Designing a minibinder for an ArsR/SmtB family transcription factor from Sinorhizobium

Target sequence: METSFDVGHASHALGAMAHAHRLLILELLLEREWSVGTLAVRVGLRQATLSQHLAKLRVAGVVQYRREAQTVLYSCRSDFVVRIMDALKKTSMRRC

Starting binder sequence: GMEDEIEERLYKVYGDDAEVGADEFLEYVYNSLKEAKSEEELMEKVNEFIEEAEEAKKEFENQ

Folding the sequences together gives this model.
Amino acid sequence: METSFDVGHASHALGAMAHAHRLLILELLLEREWSVGTLAVRVGLRQATLSQHLAKLRVAGVVQYRREAQTVLYSCRSDFVVRIMDALKKTSMRRC
Amino acid sequence: GMEDEIEERLYKVYGDDAEVGADEFLEYVYNSLKEAKSEEELMEKVNEFIEEAEEAKKEFENQ
Repeated sequence: METSFDVGHASHALGAMAHAHRLLILELLLEREWSVGTLAVRVGLRQATLSQHLAKLRVAGVVQYRREAQTVLYSCRSDFVVRIMDALKKTSMRRC
Repeated sequence: GMEDEIEERLYKVYGDDAEVGADEFLEYVYNSLKEAKSEEELMEKVNEFIEEAEEAKKEFENQ
């Protein structure tokens, strides 16, 4: 049997996720696309601060963006992020 | 001029991602144009964005 696990890639992705705001951002981006402006209002951050959080997530490859006219739209379609978030929720819910 | 200073500050804040940073800045400027009542108010919003981006970058160096 041969297993391949890129510890460096996983470490970078988890490091980017390891912040309360970035976890909230990812949960929202998994649900739908958000403009930077509307997402900033939703998470309670100033837009410039959100932009820097998104940069960390983007560099780690866990979010993607597209430009639509004068708007930047972000989303998350990472299976890694989905599985990690599900695991975190299941752990919390086991303590009902 | 002022445009050159803005570009330099944005480049410092976003570095390798300066193109995406410029897109996000332009979105902010576009939305600010819809709300600003004067050119002075628009420039205040633009400067505030850049100052906040610089401060956020410094804070994130501790994360």

All structures and effects described here are predictions from a structural model, and none has been verified by experiment.

1. What does Glu27→Trp, in the binder's second helix, do to the starting design? Result: The modelled interaction gets weaker, and the starting design stays as the baseline. Glu27 hydrogen bonds to the backbone of target Gly37 and Val72 and rests against Thr71. With tryptophan, the model cannot place the binder reliably. A bulky indole probably cannot stand in for a carboxylate that reaches the target's main chain.

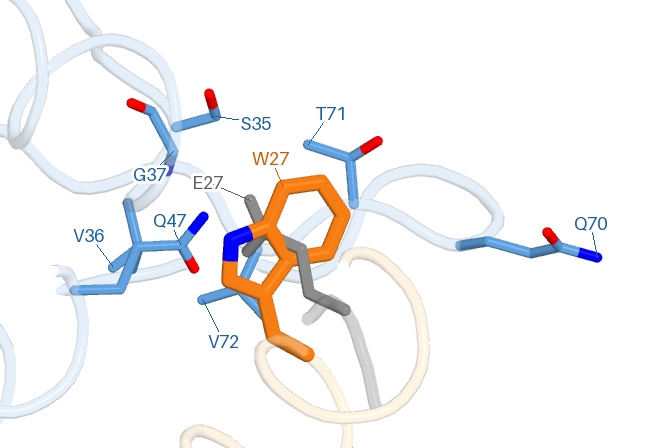
Glu27→Trp near target Gly37, Thr71 and Val72, with the old side chain in gray, the new one in orange and target residues in blue. These views use one predicted model apiece and draw its polar contacts as dashes; the description keeps to bonds found in a majority of the models.

2. How does Phe49→Leu, in the binder's third helix, compare with the baseline? Result: Predicted affinity decreases. Phe49 lies against Gln47 and Ala48, in a target helix, whereas the leucine variant has no well-defined binding arrangement. Leucine is also hydrophobic, so the loss suggests that the broad, flat face of an aromatic ring matters here.

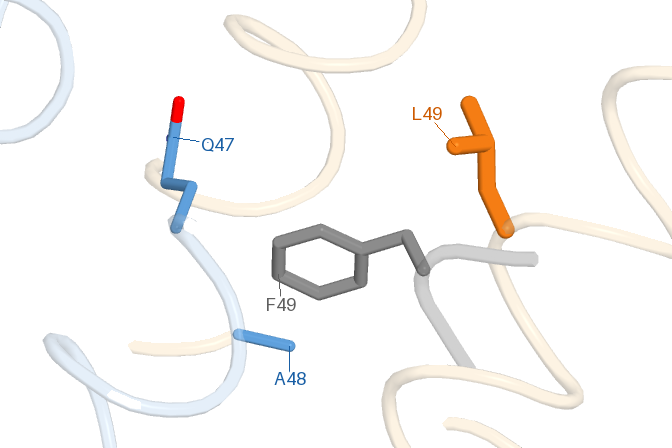
Phe49→Leu beside target Gln47 and Ala48.

3. What happens with Phe60→Lys, near the end of the binder's third helix? Result: The change is predicted to be deleterious. Phe60 sits against target Gln52, His53 and Lys56, and with lysine the binder's position becomes uncertain. A charged, flexible side chain may be a poor substitute for a hydrophobic one on this surface.

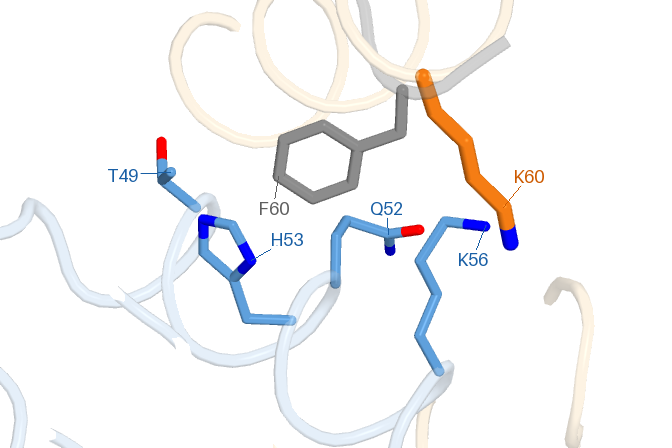
Phe60→Lys, with the variant overlaid on the earlier design's pose, near target Gln52, His53 and Lys56.

4. One turn earlier in that helix, what is the effect of Ala56→Leu? Result: The modelled interaction weakens. The methyl group of binder Ala56 fits against target Thr49 and Gln52, but the leucine variant yields no dependable model of the complex. The two helices probably approach too closely here to admit a larger side chain.

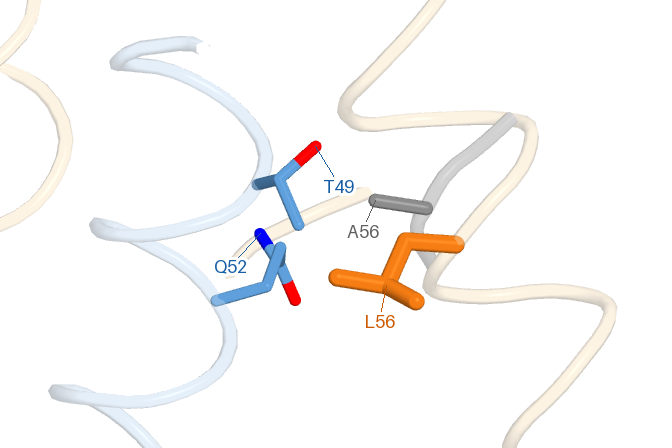
Ala56→Leu next to target Thr49 and Gln52.

5. How does the binder respond to Asp17→Arg, in the loop between its first two helices? Result: Predicted affinity falls. Asp17 forms a salt bridge with target Arg58, and after the charge reversal the model finds no convincing placement. The likely reason is that an attractive pair gives way to positive charges facing each other.

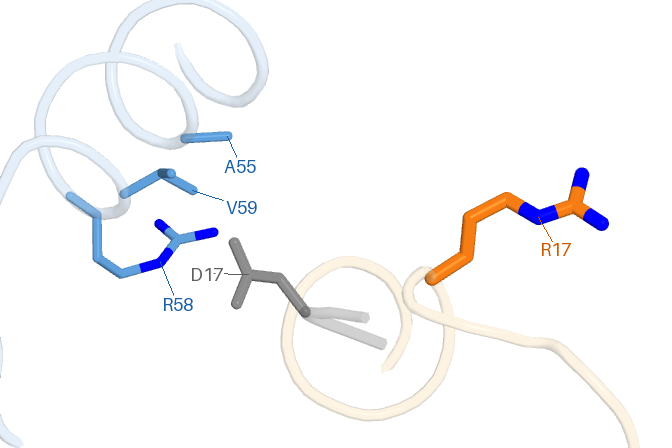
Asp17→Arg, with the variant overlaid on the earlier design's pose, near target Ala55, Arg58 and Val59.

6. What follows from Tyr30→Ser, in the binder's second helix? Result: The change is predicted to be neutral, and the baseline keeps its tyrosine. Tyr30 leans on Gln70, in a target loop, while the much shorter serine only grazes it. Since giving up most of this contact makes little difference, it probably contributes little to the interface.

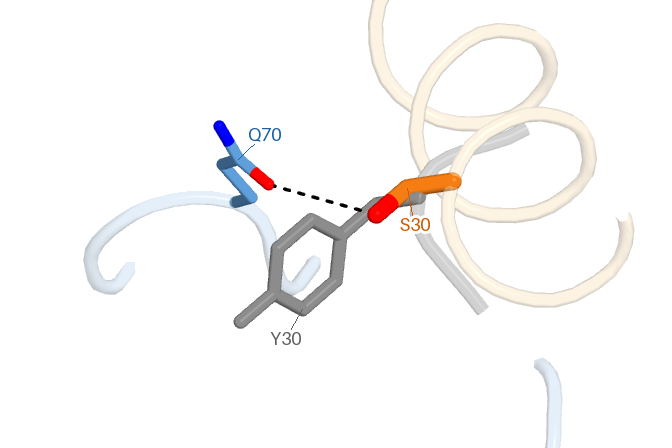
Tyr30→Ser beside target Gln70.

7. In the same helix, what does Tyr28→Phe do? Result: The modelled interaction gets stronger, and this variant becomes the baseline. Both rings rest against target Gln47, so the contacts do not explain the gain. The only chemical difference is the hydroxyl, which has no hydrogen bond to the target and may be costly to shield from water.

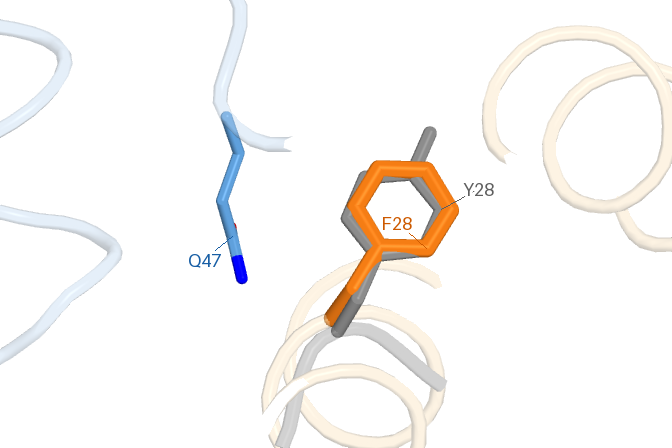
Tyr28→Phe beside target Gln47.

8. With Phe28 in place, how does Ala53→Val in the binder's third helix fare? Result: Predicted affinity decreases sharply. Ala53 makes only glancing contact with target Ala48 and Gln52, yet valine leaves the binder without a settled position. The branched side chain may crowd a narrow gap, and valine also suits helices less well than alanine. A residue with little contact can still matter by being small.

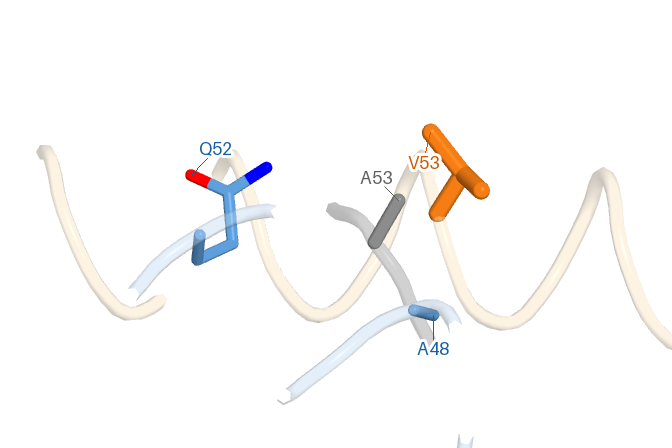
Ala53→Val near target Ala48 and Gln52.

9. Back at binder position 49, what is the effect of Phe49→Tyr? Result: The change is predicted to be beneficial, and Tyr49 joins Phe28 in the baseline. Tyrosine lies against target Gln47 and Ala48 just as phenylalanine does. Together with the leucine variant, this points to a preference for an aromatic ring. No new hydrogen bond to the target appears, so the hydroxyl's advantage is unexplained, though it may suit the polar surroundings.

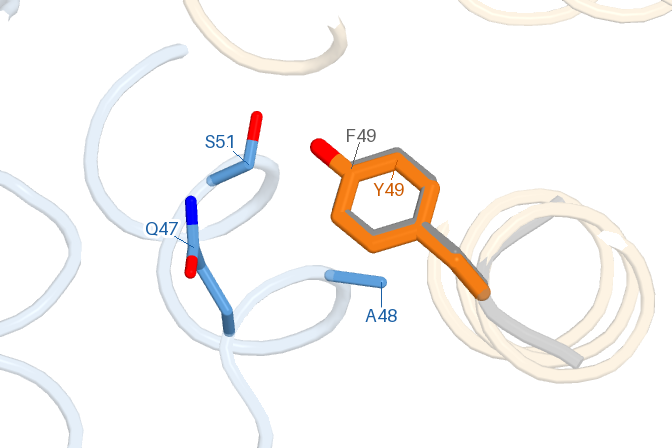
Phe49→Tyr near target Gln47, Ala48 and Ser51.

10. What happens with Glu24→Asp, in the binder's second helix? Result: The modelled interaction gets much weaker. Glu24 nestles against target Val36, Val72 and Tyr74, hydrogen bonds to Ser51 and Tyr74, and forms a salt bridge with Arg58. Aspartate keeps the hydrogen bonds and touches Ser51 and Tyr74, but loses the salt bridge and the valine contacts. Elsewhere, binder Tyr14 meets target Gln52 and Ala55, and binder Asp17 meets Val59, without making up the loss. Although its charge is the same, aspartate seems too short to reach all of glutamate's partners.

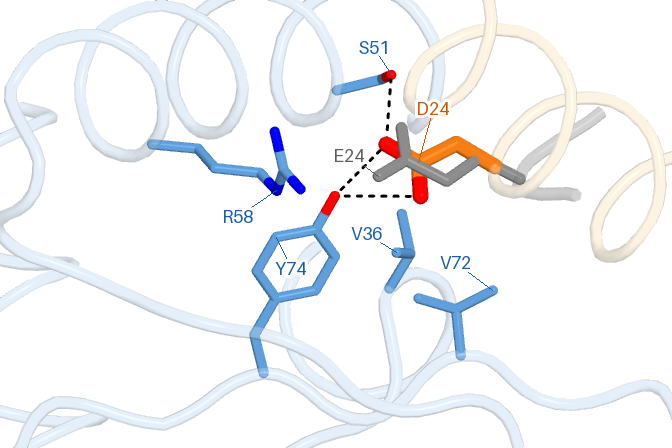
Glu24→Asp among target Val36, Ser51, Arg58, Val72 and Tyr74.

11. And how does Glu52→Asp, in the binder's third helix, compare? Result: Predicted affinity is about the same, so the baseline retains Glu52. Glutamate touches target Arg46 and Ala48 and forms a salt bridge with Arg46. Aspartate loses Ala48 but keeps both the contact and the bridge with Arg46, which also gains a salt bridge from binder Glu55. This loop arginine appears able to pair with an acid of either length.

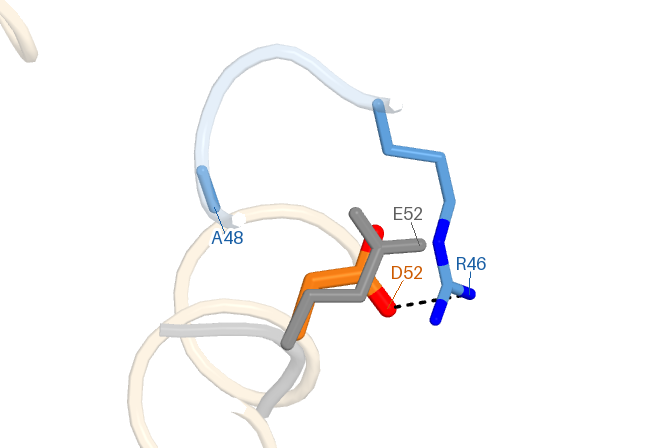
Glu52→Asp near target Arg46 and Ala48.

12. What does Val20→Gly, early in the binder's second helix, do? Result: The change is predicted to be strongly deleterious. Val20 fits against target Arg58 and Tyr65, which glycine hardly reaches. Binder Asp17 gains contact with target Val59, and binder Asp23 now touches and hydrogen bonds to Tyr65. However, binder Glu24 loses target Val72, and binder Phe28 loses Gln47. Removing the side chain probably leaves a gap and lets the helix shift, and glycine's flexibility may add to the cost.

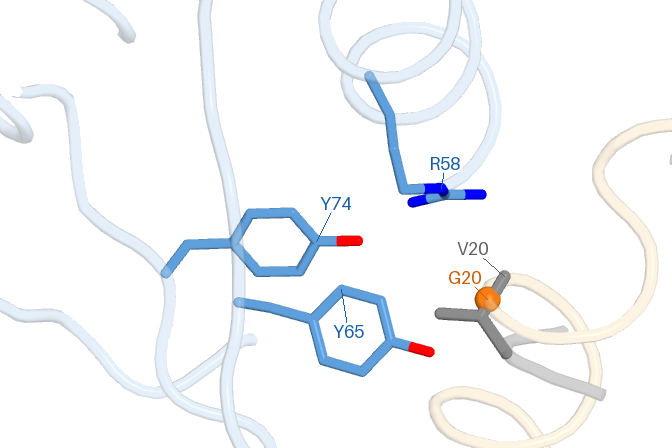
Val20→Gly near target Arg58, Tyr65 and Tyr74.

13. Returning to binder position 56, how does Ala56→Glu fare? Result: Predicted affinity drops steeply. In the current baseline, Ala56 sits against target Gln52, and with glutamate no reliable complex emerges. Both a hydrophobic and a charged replacement are unfavorable here, which suggests that size is the shared problem.

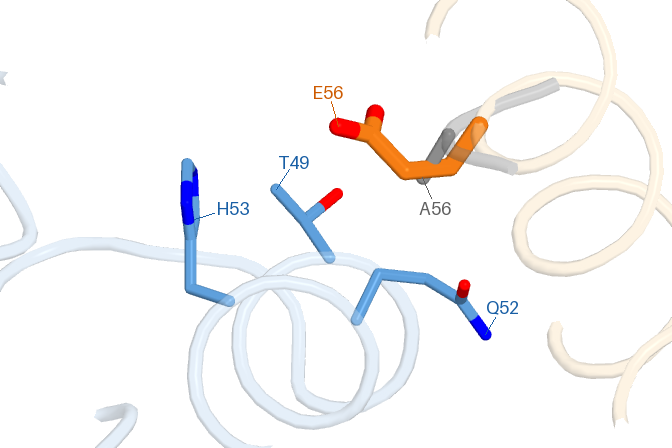
Ala56→Glu near target Thr49, Gln52 and His53.

14. What is the effect of Phe60→Glu in the binder's third helix? Result: The modelled interaction becomes far weaker. In place of the ring's contacts with target Gln52, His53 and Lys56, the model offers no trustworthy arrangement. An acid might seem a natural partner for Lys56, but charges of both signs fare poorly at binder position 60. The position probably needs nonpolar surface.

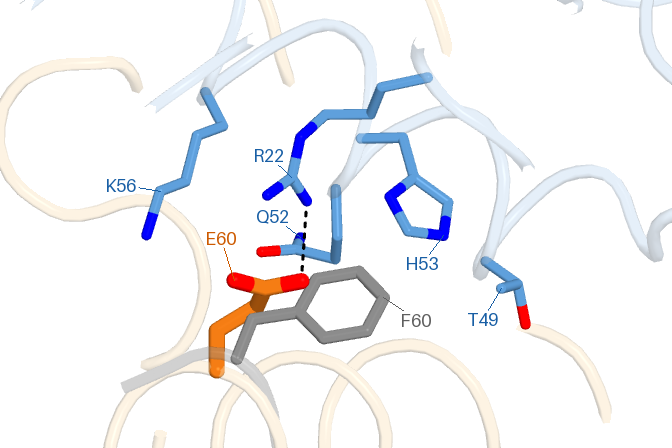
Phe60→Glu near target Arg22, Gln52, His53 and Lys56.

15. How does the binder respond to Glu24→Gln in its second helix? Result: A large decrease in affinity is predicted, and the model can no longer say with confidence where the binder sits. Glutamine has glutamate's length but no charge, so it cannot form the salt bridge with target Arg58, and its amide may fit less well between Ser51 and Tyr74. Taken with the aspartate variant, this suggests that the site needs both reach and negative charge.

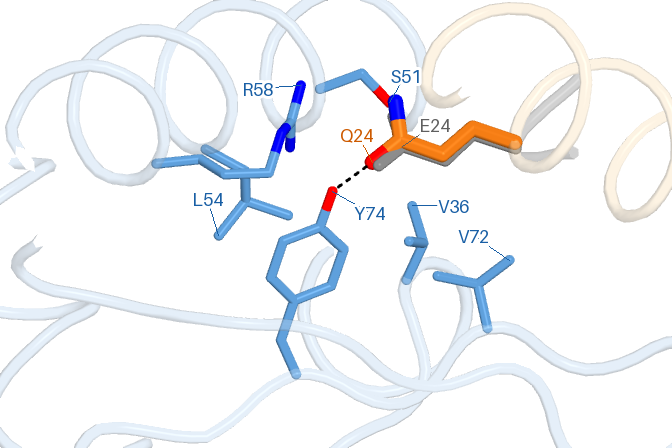
Glu24→Gln among target Val36, Ser51, Arg58, Val72 and Tyr74.

16. What follows from Leu26→Lys, also in the binder's second helix? Result: Predicted affinity increases, and Lys26 is carried forward with Phe28 and Tyr49. Neither leucine nor lysine makes lasting contact with the target, so the interface offers no direct explanation. One possibility is that lysine suits a water-facing position on this acid-rich binder and helps steady the helix.

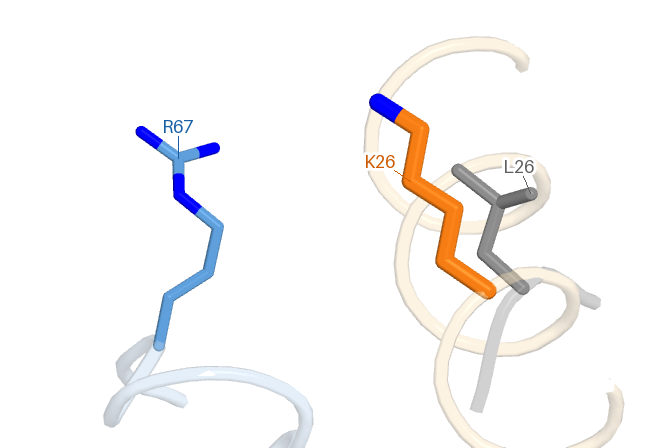
Leu26→Lys, shown with target Arg67.

17. What happens with Lys57→Ile, in the binder's third helix? Result: The modelled interaction weakens considerably. Lysine and isoleucine both just brush target Gln52, so the contacts do not account for the loss. The cause may lie within the binder, where a branched hydrophobic residue could disturb the helix or remove favorable pairing with nearby glutamates.

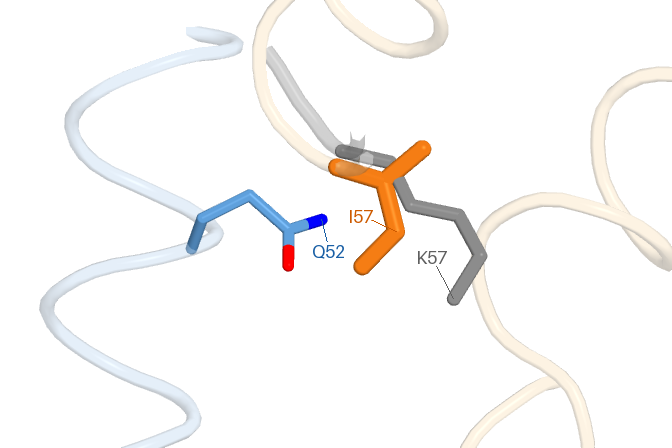
Lys57→Ile beside target Gln52.

18. In the same helix, what does Phe60→Ile do? Result: The change is predicted to be beneficial, and this variant becomes the baseline. Isoleucine keeps the contacts with target Gln52 and His53 and gives up the one with Lys56. Meanwhile, binder Ala56 meets target Thr49, binder Lys57 settles against Gln52, and binder Gln63 gains a hydrogen bond to His19. Unlike lysine and glutamate, isoleucine keeps the position nonpolar, and its smaller size may let this end of the helix lie closer to the target.

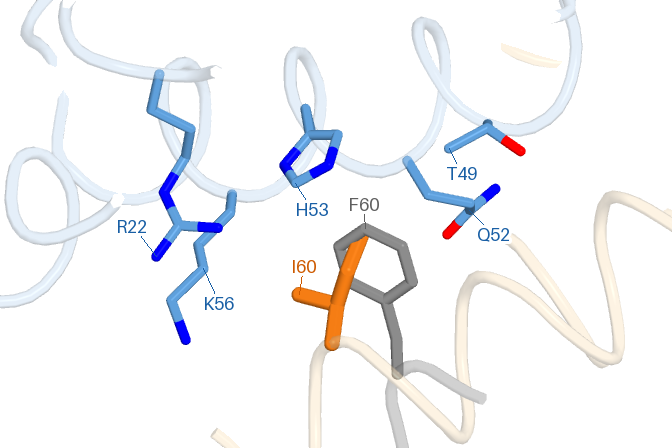
Phe60→Ile near target Arg22, Gln52, His53 and Lys56.

The best design overall combines Leu26→Lys, Tyr28→Phe, Phe49→Tyr and Phe60→Ile. Its predicted interaction is much stronger than that of the starting design, and its interface is modelled with confidence.

Final binder sequence: GMEDEIEERLYKVYGDDAEVGADEFKEFVYNSLKEAKSEEELMEKVNEYIEEAEEAKKEIENQ

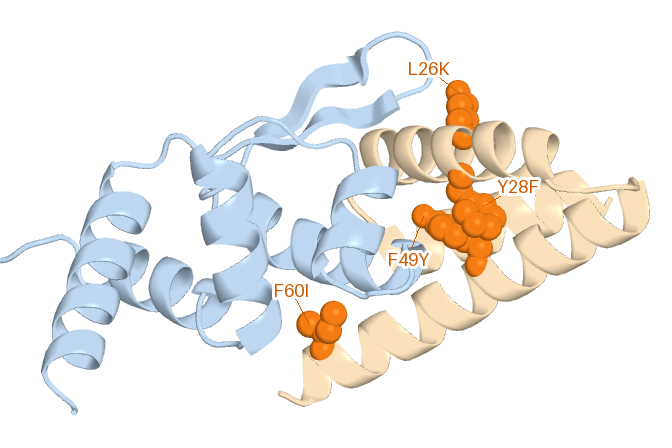
The final complex, with the target in pale blue, the binder in pale orange and the side chains that differ from the start as orange spheres.

What does this target want from a binder? The predictions favor acidic side chains at several anchoring positions. Binder position 24 needs glutamate's length and charge to join target Ser51, Tyr74 and Arg58. Asp17 also pairs with Arg58, Glu27 bonds to the backbone of Gly37 and Val72, and either acid serves at binder position 52, opposite Arg46. Binder Asp23 pairs with target Arg67 and binder Tyr14 bonds to Ser51, though neither is tested by a change.

Between these polar contacts, the predictions favor closely fitted side chains on the binder: valine at 20 against target Arg58 and Tyr65, phenylalanine at 28 and tyrosine at 49 against Gln47, and isoleucine at 60 against Gln52 and His53. Small alanines suit binder positions 53 and 56, and lysines are preferred at 26 and 57 for less clear reasons, while position 30 tolerates losing its ring. The predictions argue against shortening or neutralizing Glu24, reversing the charge at 17, putting tryptophan at 27, stripping the side chain from 20, losing the ring at 49, adding bulk at 53 or 56, and placing a charge at 60.